# Nanobody against a heavy metal-binding domain protein from Hyphomicrobiales: what each mutation did at the interface

The target is a heavy metal-binding domain-containing protein from Hyphomicrobiales, and the sequence below may be just one domain of it.

Target sequence: MLVSSNHEIQGSRVVREIGRISAATGWGGVASASSEELRAQALRRLIAKAQDYEADAIVDVDYSVDGIKSCDLSACDLKRVIVSGVAVRLARG

The binder is a nanobody (VHH) of 115 residues.

Starting nanobody: EVQLVESGGGLVQAGESLRLSCAASGSTFGINSMGWYRQPPGKQREGVAAIDSDGYPAYAESVKGRFAISKANAKNTVYLQMNSLRPEDTAVYYCKVIRYTREYWGQGTQVTVSS

Co-folded model of the target and the binder:
């Protein structure tokens, strides 16, 4: 599965736009995972969705963070990472 | 875009209940999260509760067991049931929706809890 934050995949031609899809991590505490780890988890879930639609690539990939402050004496923040992109079909060889 | 309509705020006595509603309209396909934030007088805005597209909720520790978030998917509406209200729950409550990766905020509704 090819993935790009740009609208295009270098060296390939988009022949069909399947549609915009999104995925997210579950809720986690501040100490449970790094921002990079959460982005990777969200992206794996997005790729799985794209595979279900038989996409060749995901373009226009973008990230956001959703958070709830849990402000007691222990770990306060619950957060999740959301990712979206456009699932596409590419020309075959 | 997404338009949000909030309702349900007001003045109540400590120990009483309120139910907030937030209806999303417009481009609602792709909503990933709906939730509630509050800004107490003289304090920073803080998250209260959120519910994801699969129905899994998250709560601030200070409201667990007293508040319940739910949603009606067919109506793109999120609810916050606030039970056993305390004076410290006094705040402007804001609805937030995330569609794909973009945030949308309501205008806020005042909740005042008198002792």
């Amino acid at each position: 599965m090819l993935v790009s934050s740009n609208h295009e995949i270098q060296g390939s031609r988009v022949v069909r736009e399947i549609g915009r899809i999104s995925a997210a991590t579950g809720w986690g505490g501040v100490a449970s995972a790094s921002s990079e780890e959460l982005r990777a988890q969200a992206l794996r879930r997005l790729i799985a969705k794209a595979q279900d639609y038989e996409a060749d690539a995901i373009v226009d990939v973008d990230y956001s963070v959703d958070g709830i402050k849990s402000c007691d004496l222990s770990a306060c923040d619950l957060k999740r990472v959301i990712v979206s992109g456009v699932a596409v079909r590419l020309a075959r060889g | 875009e997404v338009q949000l309509v909030e309702s349900g705020g007001g003045l109540v006595q400590a120990g009483e209940s309120l139910r907030l509603s937030c209806a999303a309209s417009g481009s609602t396909f792709g909503i990933n999260s709906m939730g509630w934030y509050r800004q107490p007088p003289g304090k920073q805005r803080e998250g209260v509760a959120a519910i994801d597209s699969d129905g899994y909720p998250a709560y601030a520790e200070s409201v667990k067991g007293r508040f319940a978030i739910s949603k009606a998917n067919a109506k793109n509406t999120v609810y916050l049931q606030m039970n056993s209200l305390r004076p410290e729950d006094t705040a402007v409550y804001y609805c937030k929706v995330i569609r794909y990766t973009r945030e949308y905020w309501g205008q806020g509704t005042q909740v005042t809890v008198s002792s």

Structures and outcomes alike are model predictions, so experiments could turn out differently.

In the starting pose, the nanobody sits mostly on the target's strands, with the loop residues Trp27 and Ile68 at one side. From CDR1, Asn32 hydrogen-bonds to the target's Ser22 and packs against Ile82, while Ser33 hydrogen-bonds to Asp66. The framework residue Tyr37 reaches the backbone of Gly67. In CDR2, Ala50 lies against Trp27 and Ile68, and Ala58 against Trp27. CDR3 supplies the rest: Lys96 forms a salt bridge with Asp66, Ile98 packs on Asp66 and Ile82, Tyr100 covers Arg20, Ile21 and Ser22, and Thr101 hydrogen-bonds to Asp62 while nestling among Tyr63, Ser64, Ile82, Val83 and Ser84.

Each round below is compared with the running best at that point.

## Round 1: S33V

Ser33, in CDR1, held a hydrogen bond to the target's Asp66. The mutation swaps its hydroxyl for a purely hydrophobic side chain.

Assuming the binder acquires S33V, the complex with the target is predicted to be much less stable. The starting design stayed the running best. The model gave no trustworthy placement for Val33, so there are no new contacts to read. A likely reason is that valine cannot hydrogen-bond to the charged Asp66 through its side chain.

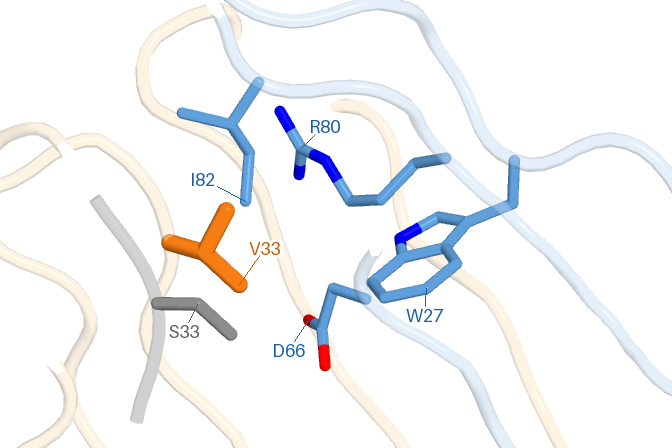
Close-up of S33V, with the old side chain in gray, the new one in orange and the target's Trp27, Asp66, Arg80 and Ile82 in blue. Here and below, any dashes link polar atoms that lie close in one sampled model; a bond that most other predictions lack is treated as absent in the text.

## Round 2: A50M/D52I

Both positions are in CDR2. Ala50 packed on the target's Trp27 and Ile68, while Asp52 made only marginal contact with Trp27 and Arg80.

Swapped into the running best, the A50M/D52I change is predicted to impair binding to the target, so it was not kept. Neither new side chain could be placed reliably. One possibility is that isoleucine gives up a negative charge near the target's Arg80, but the two mutations came together and this round can't say which did the harm.

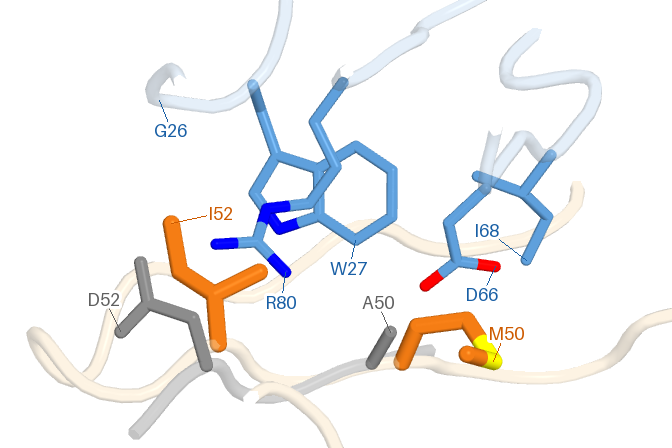
Close-up of A50M/D52I with the target's Gly26, Trp27, Asp66, Ile68 and Arg80.

## Round 3: T101K

Thr101, in CDR3, hydrogen-bonded to the target's Asp62 and packed on Tyr63, Ser64, Ile82, Val83 and Ser84. Lysine is far longer and positively charged.

Binding of this binder to the target, given T101K, is predicted to drop sharply, and the running best was unchanged. The model settled on no dependable position for Lys101. Size is the likelier culprit, since a positive charge near Asp62 should not be unwelcome in itself.

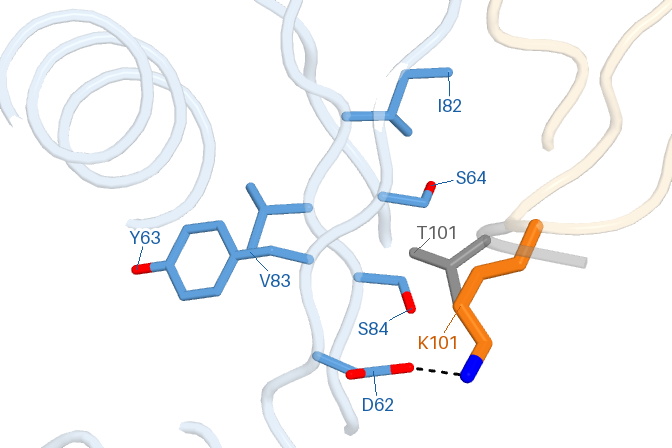
Close-up of T101K with the target's Asp62, Tyr63, Ser64, Ile82, Val83 and Ser84.

## Round 4: D52W

This round returned to Asp52 on its own, replacing the small acid that grazed the target's Trp27 and Arg80 with a large aromatic.

With D52W, the complex with the target is expected to be less stable, and the mutation was dropped. Trp52 did pack on Arg80, and the binder's Tyr56 picked up packing on Trp27. The added contact evidently didn't pay. Losing the negative charge beside Arg80 may be part of the cost.

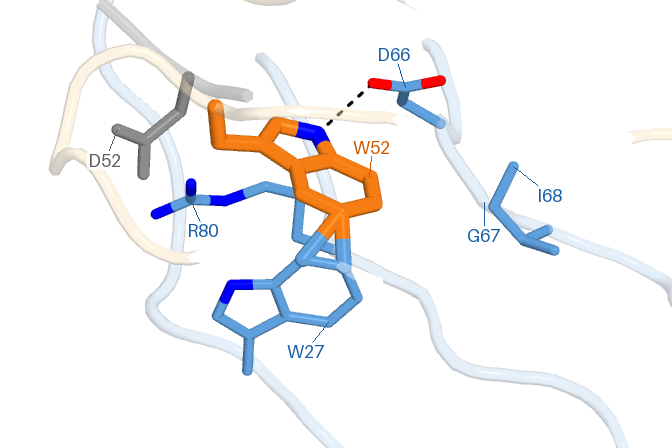
Close-up of D52W with the target's Trp27, Asp66, Gly67, Ile68 and Arg80.

## Round 5: T101Y

Thr101 still had its hydrogen bond to the target's Asp62 and its packing from Tyr63 and Ser64 across to Ile82, Val83 and Ser84. Here it became tyrosine, which keeps a hydroxyl but adds an aromatic ring.

Swapped into the running best, the T101Y change is predicted to impair binding to the target badly. It was not carried forward. Tyr101 had no position the model could commit to. As with lysine, the side chain is probably too big for the space threonine filled.

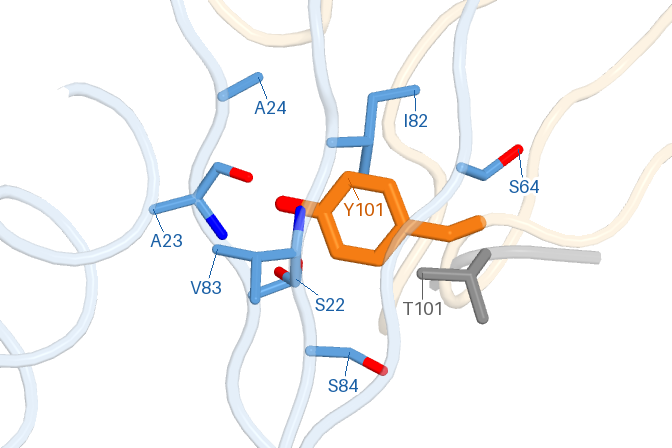
Close-up of T101Y, laid onto the earlier design's pose, with the target's Ser22, Ala23, Ala24, Ser64, Ile82, Val83 and Ser84.

## Round 6: A58I

Ala58, in CDR2, packed on the target's Trp27 and nothing else. Isoleucine is a larger hydrophobic residue.

Binding of this binder to the target, given A58I, is predicted to rise, and this became the new running best. Ile58 kept Trp27 and also reached Ile68 and Leu78. Nearby, the binder's Glu61 gained a backbone-to-backbone hydrogen bond with Ser70. The likely reason is simple: more hydrophobic surface against a hydrophobic patch.

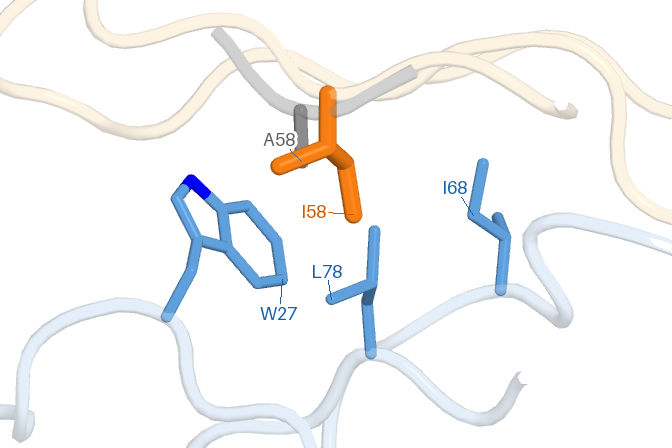
Close-up of A58I with the target's Trp27, Ile68 and Leu78.

## Round 7: Y59S

Tyr59, next door to the new Ile58, only skimmed the target's Ile68, Ser70 and Leu78. Serine removes the whole ring.

If the binder takes on Y59S, the complex with the target is predicted to be about as stable as before. The running best, with A58I, stayed in place. Ser59 still brushed Ile68 and Ser70. Elsewhere, Tyr37 gained a hydrogen bond to Asp66, Asp52 packed on Arg80 and Glu61 packed on Cys71. The tyrosine ring was probably contributing little here.

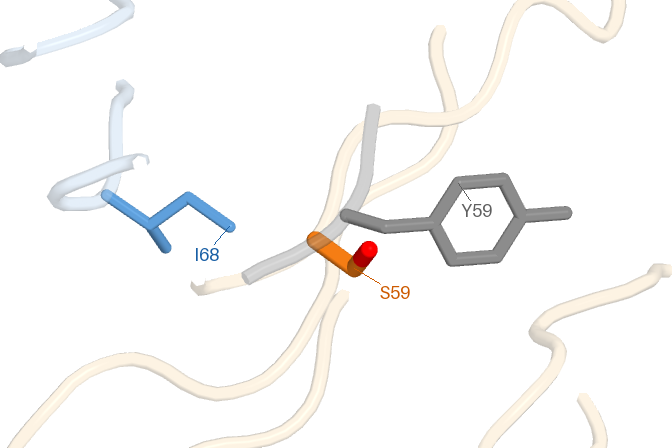
Close-up of Y59S with the target's Ile68.

## Round 8: T101Q

Thr101, with its hydrogen bond to the target's Asp62 and its packing on the surrounding strand residues, was replaced by glutamine, which is polar and uncharged but longer.

Swapped into the running best, the T101Q change is predicted to impair binding to the target severely, and it was discarded. Gln101 could not be positioned with any confidence. Since glutamine is polar too, its extra length looks like the more plausible problem.

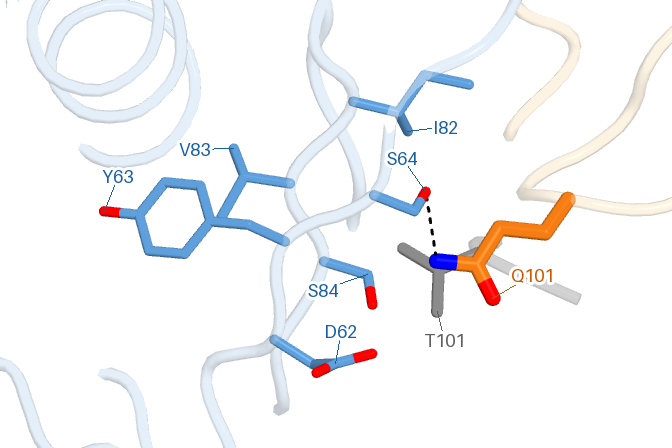
Close-up of T101Q with the target's Asp62, Tyr63, Ser64, Ile82, Val83 and Ser84.

## Round 9: S33D

Ser33 was still hydrogen-bonded to the target's Asp66. Aspartate puts a negative charge in its place.

Binding of this binder to the target, given S33D, is predicted to fall a long way, so the running best held. The model offered no reliable placement for Asp33. Repulsion between two negative charges, Asp33 on the binder and Asp66 on the target, is the natural suspect.

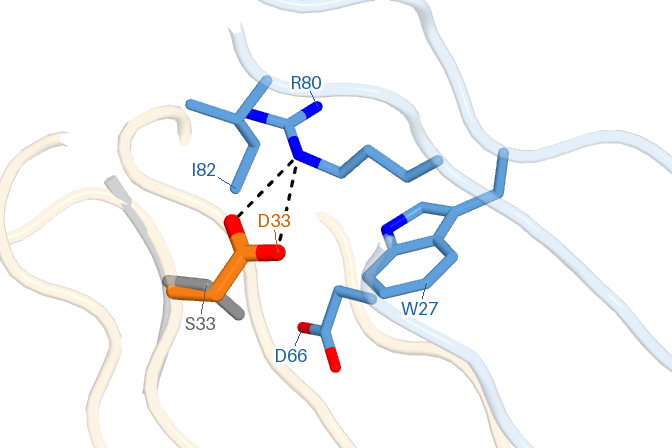
Close-up of S33D with the target's Trp27, Asp66, Arg80 and Ile82.

## Round 10: S33N

The same serine, with the same hydrogen bond to the target's Asp66, became asparagine: neutral, polar and somewhat larger.

Assuming the binder acquires S33N, the complex with the target is predicted to be less stable, and the mutation was not kept. Yet Asn33 hydrogen-bonded to both Asp66 and Arg80 and packed on Trp27 and Arg80, and Asp52 also packed on Arg80. On the other side of the ledger, Tyr37 lost its packing on Ile68, and Glu61 lost its backbone hydrogen bond with Ser70. Asparagine's extra bulk may have disturbed the neighbours, but the contacts don't settle it.

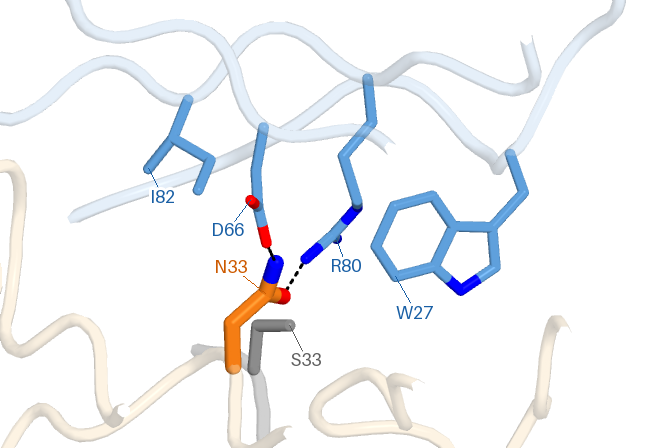
Close-up of S33N with the target's Trp27, Asp66, Arg80 and Ile82.

## Round 11: Y56P/Y100P

Tyr56, in CDR2, made a hydrogen bond to the target's Trp27 through its own backbone. Tyr100, in CDR3, packed on Arg20, Ile21, Ser22 and Ser84. Both became proline.

Swapped into the running best, the Y56P/Y100P change is predicted to impair binding to the target heavily, and it went no further. Neither proline had a believable position. Losing the aromatic surface at position 100 could explain much of this, but the paired mutations can't be separated.

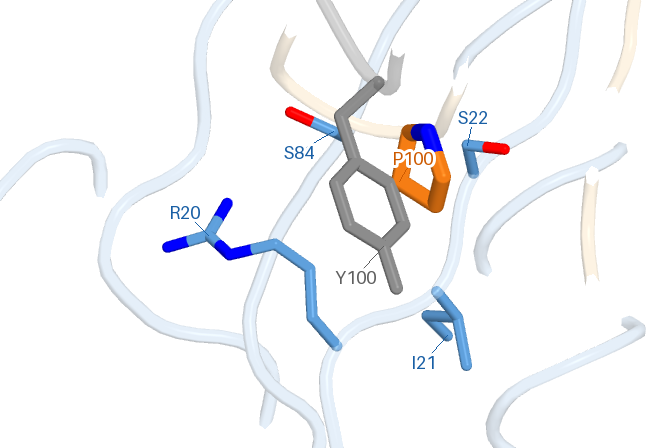
Close-up of Y100P with the target's Arg20, Ile21, Ser22 and Ser84.

## Round 12: T101V

Thr101 hydrogen-bonded to the target's Asp62 and packed on Tyr63, Ser64, Ile82, Val83 and Ser84. Valine is almost the same size but has no hydroxyl.

Binding of this binder to the target, given T101V, is predicted to stay roughly level, and the running best was left as it was. Val101 kept all the packing and lay against Asp62 instead of hydrogen-bonding to it, while Asp52 packed on Arg80. Similar size seems to have preserved the fit, with the hydroxyl mattering less.

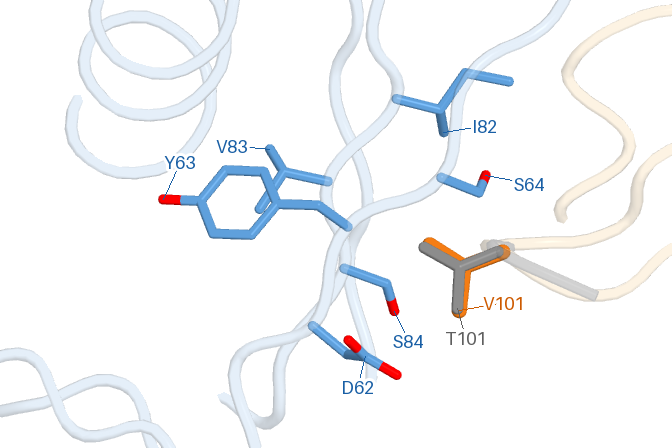
Close-up of T101V with the target's Asp62, Tyr63, Ser64, Ile82, Val83 and Ser84.

## Round 13: Y100W

Tyr100 packed on the target's Arg20, Ile21, Ser22 and Ser84. Tryptophan exchanges one aromatic for a larger one.

With Y100W in place, the complex with the target is predicted to be more stable. The mutation was carried forward, giving a running best with A58I and Y100W. Trp100 held on to Arg20, Ile21 and Ser22 but no longer packed on Ser84. The larger aromatic surface probably makes better use of the contacts that remain.

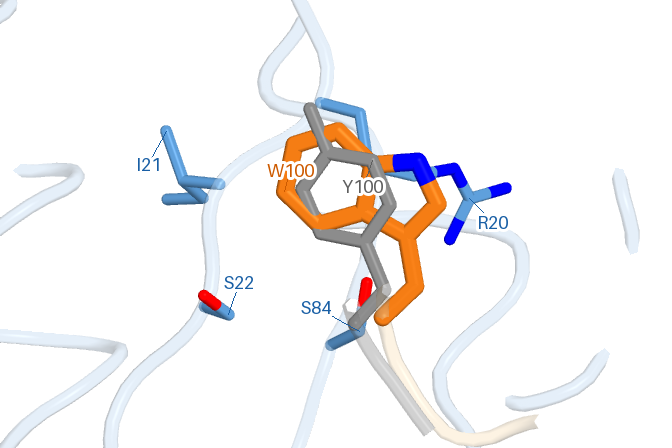
Close-up of Y100W with the target's Arg20, Ile21, Ser22 and Ser84.

## Round 14: D52L

In this running best, Asp52 packed on the target's Trp27. Leucine is hydrophobic and uncharged.

Swapped into the running best, the D52L change is predicted to impair binding to the target strongly, so it was rejected. Leu52 packed on both Trp27 and Arg80, and Lys96 gained a salt bridge with Asp66, but Tyr56 lost its backbone hydrogen bond to Trp27. Loss of the negative charge near Arg80 is again a reasonable guess, though the contacts alone don't account for so large a drop.

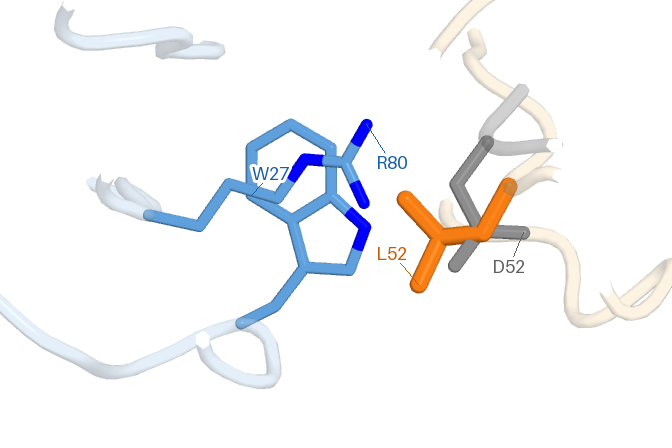
Close-up of D52L with the target's Trp27 and Arg80.

## Round 15: Y56T

Tyr56 both packed on the target's Trp27 and hydrogen-bonded to it through its backbone. Threonine is smaller and has no ring.

Binding of this binder to the target, given Y56T, is predicted to hold about steady, and the running best did not change. Thr56 kept both the packing and the backbone hydrogen bond, and Asp52 gained a hydrogen bond to Trp27. An aromatic ring appears not to be essential here.

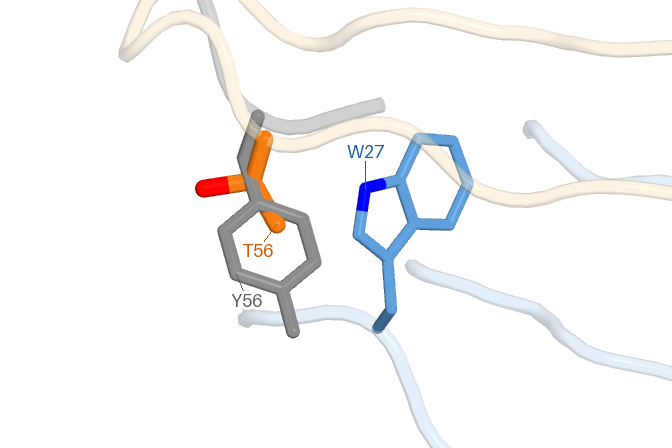
Close-up of Y56T with the target's Trp27.

## Round 16: A50V/R102K

Ala50 packed on the target's Trp27 in the running best. Arg102, in CDR3, had no lasting contact with the target. The mutations make the first residue modestly larger and keep the second positively charged.

Assuming the binder acquires A50V/R102K, the complex with the target is predicted to be more stable, and the pair was adopted. Val50 packed on Trp27 and Ile68, while Lys102, like the arginine before it, had no steady contact. Asp52 gained a hydrogen bond to Trp27 as Tyr56 lost its backbone one. The extra hydrophobic surface at position 50 is a plausible cause, but the two mutations were never tested apart.

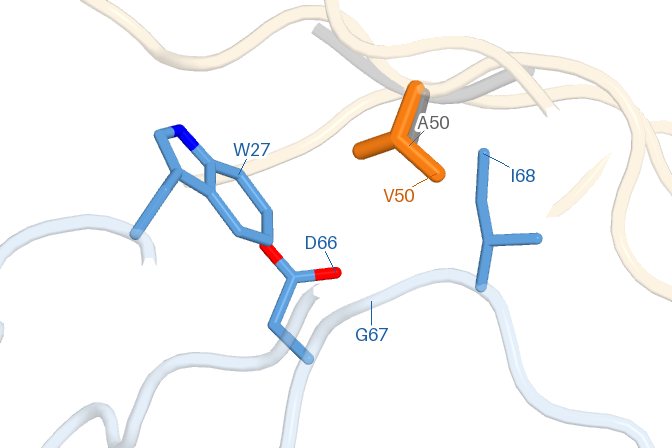
Close-up of A50V with the target's Trp27, Asp66, Gly67 and Ile68.

## The overall best: A50V/A58I/Y100W/R102K

The last running best is the overall best, and its binding is predicted to be far better than that of the starting design.

Best nanobody: EVQLVESGGGLVQAGESLRLSCAASGSTFGINSMGWYRQPPGKQREGVAVIDSDGYPIYAESVKGRFAISKANAKNTVYLQMNSLRPEDTAVYYCKVIRWTKEYWGQGTQVTVSS

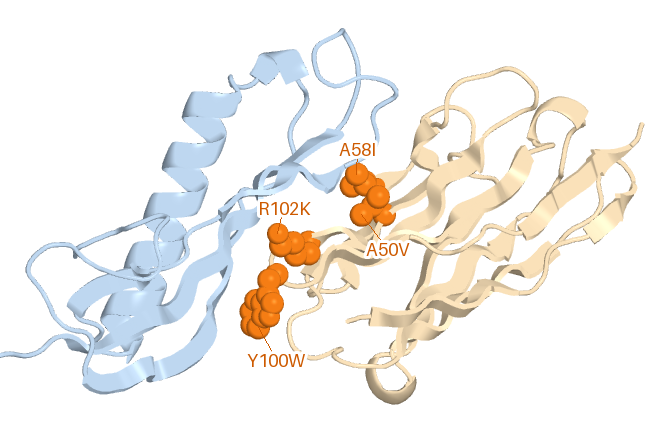
The whole final complex, with the target in pale blue, the binder in pale orange and the side chains that differ from the start as orange spheres.

## What this target wants from a binder

The predictions favor hydrophobic side chains in CDR2 facing the target's Trp27, Ile68 and Leu78. Isoleucine at position 58 improved on alanine by itself. Valine at position 50 probably helps in the same way, though it arrived with R102K, and methionine there was only tried alongside D52I, in a pair that did worse.

Position 100 favors a large aromatic over Arg20, Ile21 and Ser22, with tryptophan ahead of tyrosine. Proline is best avoided, with the caveat that it was tested together with Y56P.

Position 101 favors a compact side chain among the strand residues from Asp62 to Ser64 and Ile82 to Ser84. Threonine and valine came out about equal, while lysine, tyrosine and glutamine were all much worse.

Position 33 favors serine beside Asp66. Valine and aspartate were much worse, and even asparagine, which kept the hydrogen bond, fell short. Position 52 favors aspartate near Trp27 and Arg80: tryptophan and leucine each lost ground despite packing on the target, and isoleucine did so in its pair.

Positions 56 and 59 look more forgiving, since threonine and serine, respectively, changed little. The broader lesson is that added contacts helped where they extended a hydrophobic patch, but did not make up for replacing Ser33 or Asp52.